Changing an antibody against 7,8-dihydroneopterin aldolase

Our target is 7,8-dihydroneopterin aldolase from Chloroflexota.

Target sequence: MYYNIVKKNKVDTIIIEEIELFCIVGVNQWERETPQRILVDLLLETDLSSSIKTDKIANTVNYRDIVKKVSRLVKNSNYKLIESLAGKLADECLGEPLVTGVTVTLKKPGAVRFSKSVGVKIHREK

Starting antibody Fv, numbered sequentially along each chain, with H: marking heavy-chain residues, L: light-chain residues, and target residues left unprefixed: VH: QVQLVQSGAEVKKPGSSVKVSCKVSGGNFRRYAANWVRQAPGQGLEWMGRIILFDGTTNYAQKFQGRVTITADESTSTAYMELSSLRSEDTAVYYCARENLQFEEVIWGQGTMVTVSS VL: DIQMTQSPSSLSASVGDRVTITCQASQDNGKFWNWYQHKPGKAPNLLISDLAGDITGVPSRFSGSGSGTHFTFTISSLQPEDIATYYCQHVGFGYSFTFGQGTKLEIK

All the structures and binding effects here are computed, not measured, and they may be mistaken.

We begin with H:I52L in CDR-H2 and H:L101V in CDR-H3. Both original residues rest against F22, on a target strand. With these mutations, the antibody is predicted to bind less readily than the starting design. No reliable pose emerges, so we have no new contacts to inspect. Both replacements are hydrophobic, which suggests that shape matters around F22, but we cannot tell which is responsible.

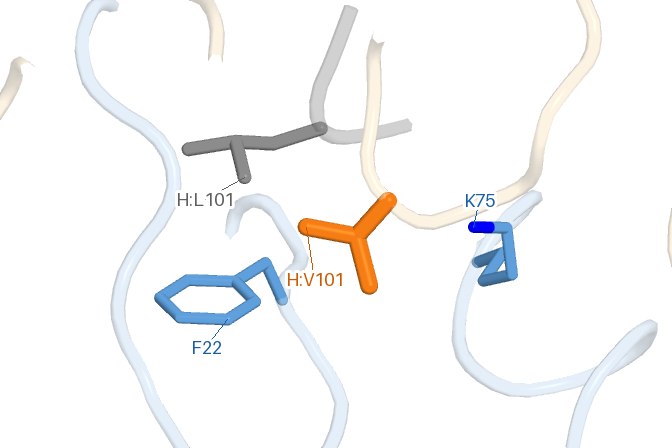
H:L101V is overlaid on the earlier pose near F22 and K75, with the old side chain gray, the new one orange and target residues blue. Only one of the repeated predictions is pictured each time, with dashes for its possible hydrogen bonds; the text follows the consensus of the predictions, so the two can differ.

Our next design combines H:N28R in CDR-H1, where the asparagine only grazes E33, with H:L101I, replacing the leucine on F22. In the model, this variant associates less readily than the starting design. Its position on the target is uncertain. Isoleucine branches closer to the backbone than leucine and may fit poorly, though the arginine could also be to blame.

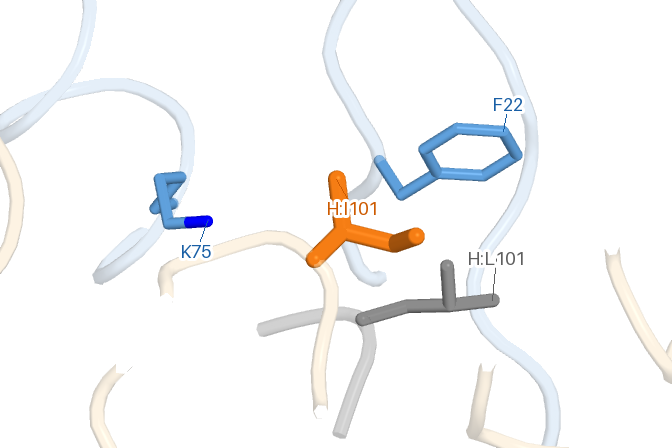
H:L101I is overlaid on the earlier pose, with F22 and K75.

Now take L:F93Y in CDR-L3, where the phenylalanine has no lasting contact with the target. This mutation likely disfavors complex formation. It adds just a hydroxyl group, yet the model cannot settle on a pose, and the contacts do not tell us why.

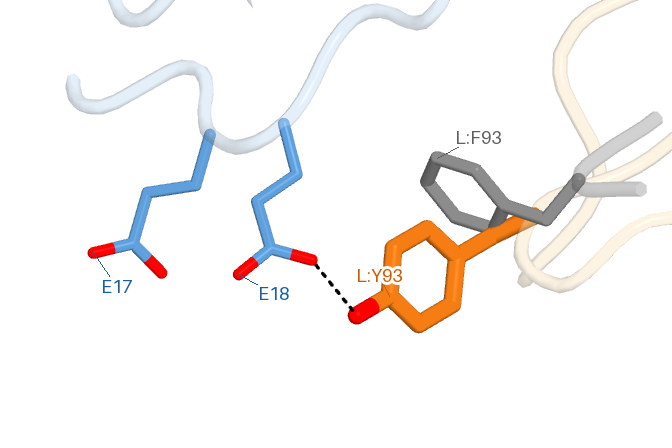
L:F93Y is shown with E17 and E18.

Then come H:R30K in CDR-H1 and L:N29I in CDR-L1. The arginine brushes T34 and P35, while the asparagine makes no consistent contact. It seems from the prediction that this variant binds less strongly than the starting design. We get no dependable pose. Either residue might help shape its loop, but that is a guess.

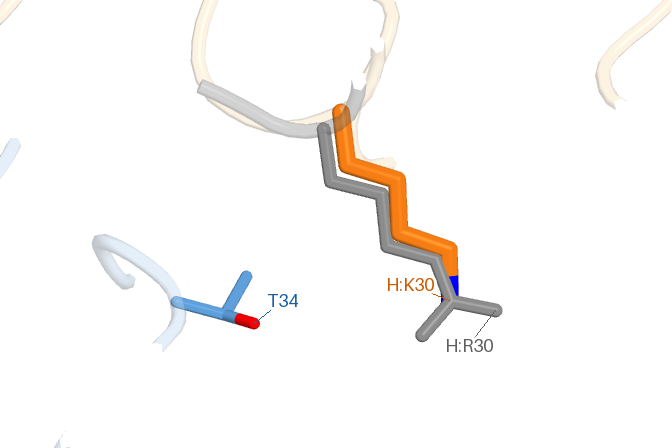
H:R30K is overlaid on the earlier pose beside T34.

Consider L:D28S in CDR-L1 with L:G94P in CDR-L3. The aspartate forms a salt bridge with R64, and the glycine has no regular partner. The computed effect on binding looks neutral, so we keep the starting design. The serine loses the bridge, and the proline just reaches E20. A backbone hydrogen bond from H:Q102 to K75 also goes, as does the packing of L:D50 on K68. The bridge may be dispensable, unless the proline makes up for it.

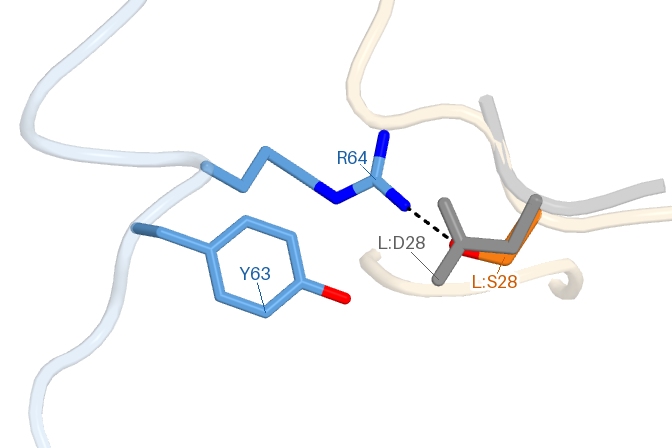
L:D28S is shown with Y63 and R64.

We turn to H:Q102L in CDR-H3. The glutamine lies against P35 and makes hydrogen bonds with K75. With leucine here, the antibody is predicted to bind more readily, and this becomes the best design so far. The leucine packs against C23, I24 and P35, while H:F54 gains contact with P35 and Q36. That patch is largely nonpolar, so covering it with hydrocarbon probably repays the lost hydrogen bonds.

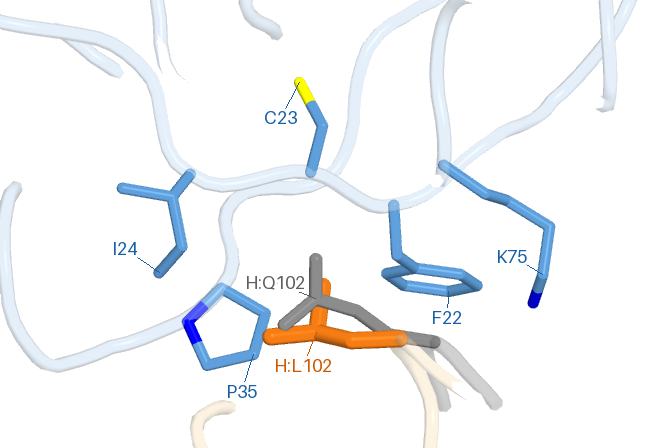
H:Q102L is shown among F22, C23, I24, P35 and K75.

On that background, we look at H:L101V alone. The leucine now contacts F22 and P35, and its backbone hydrogen-bonds to K75. The modelled variant associates far less readily than the best design so far. No convincing pose remains. This time the valine is isolated, and it is plausibly too short, or branched in the wrong place, to lie as leucine does.

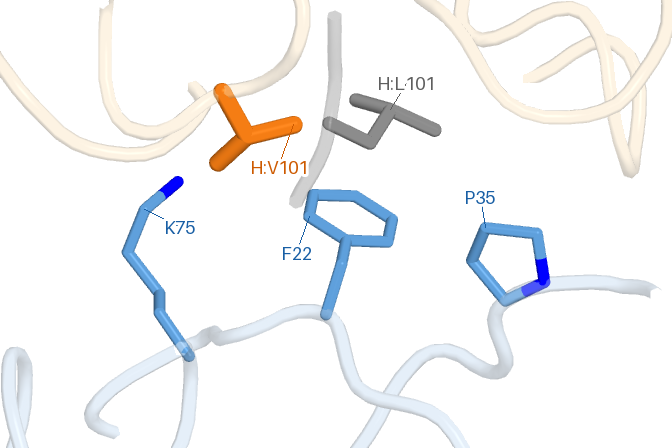
H:L101V is overlaid on the earlier pose, with F22, P35 and K75.

The same substitution in CDR-L2 gives us L:L51V. This leucine lies along a target helix, touching S71, R72 and K75, with a backbone hydrogen bond to R72. The mutation likely disfavors complex formation, and by a wide margin. The model offers no trustworthy pose. Arginine and lysine have long hydrocarbon stems, and valine may lack the reach to pack against them.

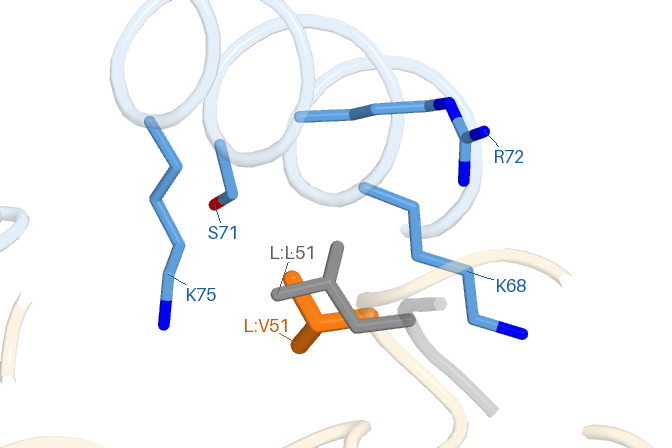
L:L51V is shown with K68, S71, R72 and K75.

In CDR-H2, we pair H:F54Y with H:D55V. The phenylalanine contacts F22, T34, P35 and Q36, and the aspartate forms a salt bridge with R37. The variant seems, by prediction, to bind less strongly than the best design so far. The tyrosine keeps only T34 and the valine has no stable contact, although L:Y95 picks up F22. Lost packing, the lost charge pair, or both could account for the decline.

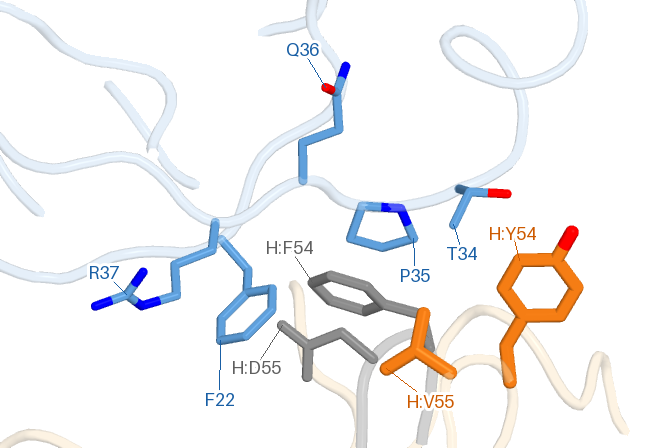
H:F54Y and H:D55V are shown with F22, T34, P35, Q36 and R37.

Next is L:F32Q in CDR-L1, whose ring sits against K68 and S71. The model suggests that binding is about unchanged, and we do not carry the mutation forward. The glutamine makes no persistent contact, and L:L51 loses its packing on K75. Apparently the ring contributes less than its position would suggest.

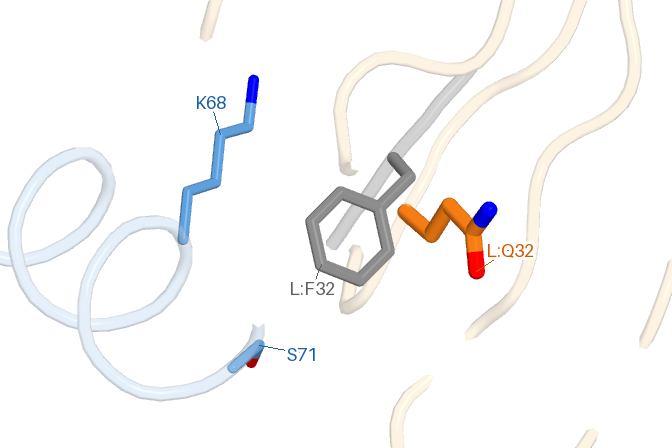
L:F32Q is shown beside K68 and S71.

Now we combine H:L101S with L:F93M. The leucine is our contact with F22, P35 and K75, while the phenylalanine has no steady partner. With this pair, the antibody is expected to bind far less readily than the best design so far. There is no credible pose. Serine removes most of the nonpolar side chain, which fits the idea that this site needs leucine's shape, but the methionine may share the blame.

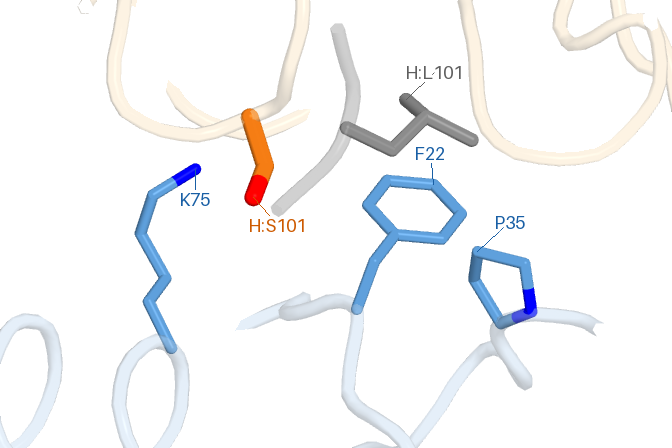
H:L101S is overlaid on the earlier pose, with F22, P35 and K75.

Back in CDR-L1, we have L:G30I, at a glycine whose backbone hydrogen-bonds to R64. The computed variant associates more readily than the best design so far, and takes its place. The isoleucine only skims R64 and the hydrogen bond is gone, but L:F93 now packs on I19. The benefit may be indirect, since replacing a flexible glycine can restrict a loop and reposition its neighbors.

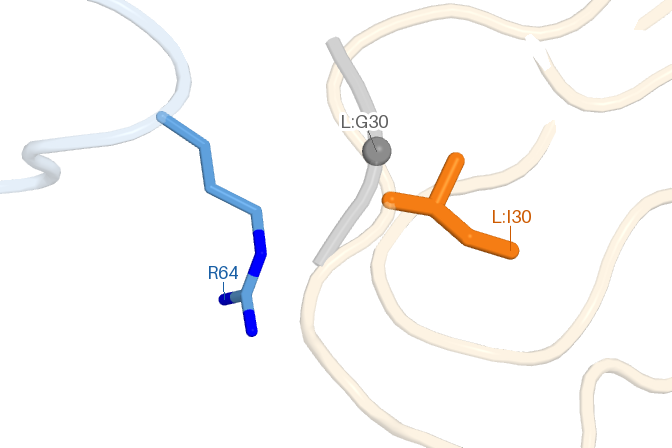
L:G30I is shown next to R64.

From there we make H:I52V in CDR-H2 and L:S96I in CDR-L3. The heavy-chain isoleucine touches F22, and the serine has no sustained contact. Together they likely favor complex formation, and we keep both. The valine still packs on F22, while the new isoleucine stays off the target. H:L101 now shows packing on P35, and L:Y95 settles against F22, shifting its hydrogen bond with E20 to that residue's backbone. L:F93 lets go of I19. The loops may close more snugly around F22, but neither mutation can claim sole credit.

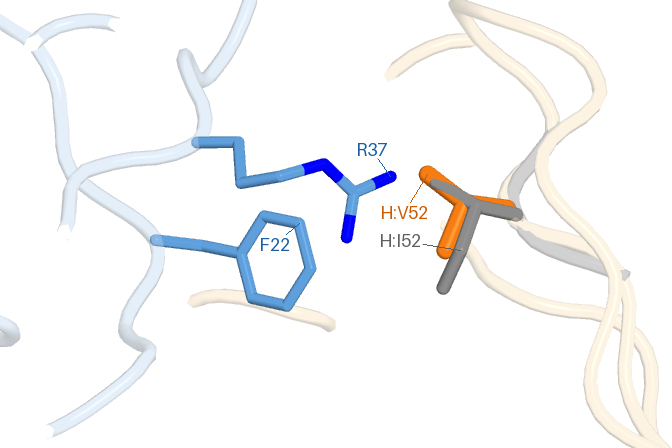
H:I52V is shown with F22 and R37.

We move to H:T57V in CDR-H2 with L:G94R in CDR-L3. The threonine packs on R37 and hydrogen-bonds to it, and the glycine has only a glancing contact with E20. It seems this variant binds more strongly in the model than the best design so far, so both mutations stay. The valine retains the packing without the hydrogen bond. The arginine hardly touches E20 and shows no salt bridge. Longer-range attraction to that glutamate might help, as might a nonpolar partner for the stem of R37, but the contacts do not decide it.

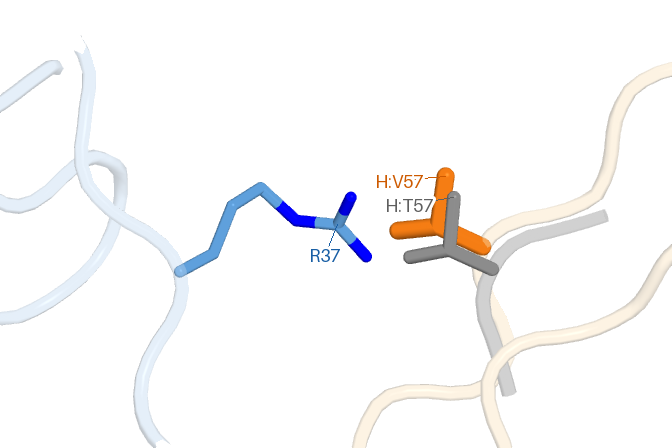
H:T57V is shown against R37.

Take L:N29T in CDR-L1, where the asparagine has no reliable target contact. The predicted effect on binding looks neutral, and we leave it out. The threonine lightly brushes R64, while H:F54 loses contact with T34, changes that appear to matter little.

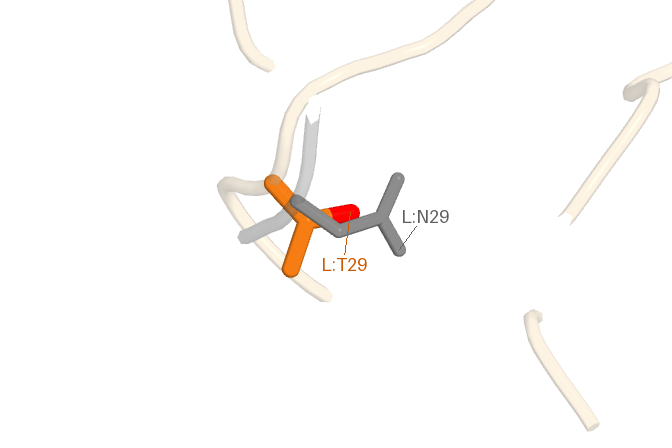
L:N29T is shown with no target residue close enough to draw.

The best design overall therefore carries H:I52V, H:T57V, H:Q102L, L:G30I, L:G94R and L:S96I. It is predicted to bind far better than the starting antibody, with a confidently modelled interface.

Final sequence: VH: QVQLVQSGAEVKKPGSSVKVSCKVSGGNFRRYAANWVRQAPGQGLEWMGRIVLFDGVTNYAQKFQGRVTITADESTSTAYMELSSLRSEDTAVYYCARENLLFEEVIWGQGTMVTVSS VL: DIQMTQSPSSLSASVGDRVTITCQASQDNIKFWNWYQHKPGKAPNLLISDLAGDITGVPSRFSGSGSGTHFTFTISSLQPEDIATYYCQHVGFRYIFTFGQGTKLEIK

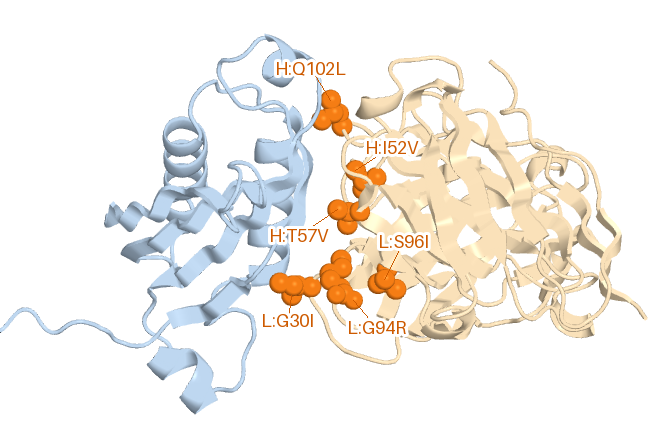
The whole final complex shows the target in pale blue, the antibody in pale orange and the changed side chains as orange spheres.

So what does this target want? The predictions favor nonpolar cover over F22, C23, I24 and P35. That means leucines at H:101 and H:102, supported by H:V52, H:F54 and L:Y95. On the helix, they favor leucine at L:51, against S71, R72 and K75. The best design also pairs aspartates with positive charges, H:D55 with R37, L:D50 with K68 and L:D28 with R64, though none was tested alone and the last could be lost in a double mutant without apparent cost. Away from the main contacts, isoleucine is favored over glycine at L:30, while L:32 tolerates glutamine.

The predictions argue against shortening H:L101 or L:L51 to valine, putting tyrosine at L:93, or replacing H:F54 and H:D55 together with tyrosine and valine. Above all, they favor side chains shaped to fit the nonpolar patch, even at the price of a hydrogen bond.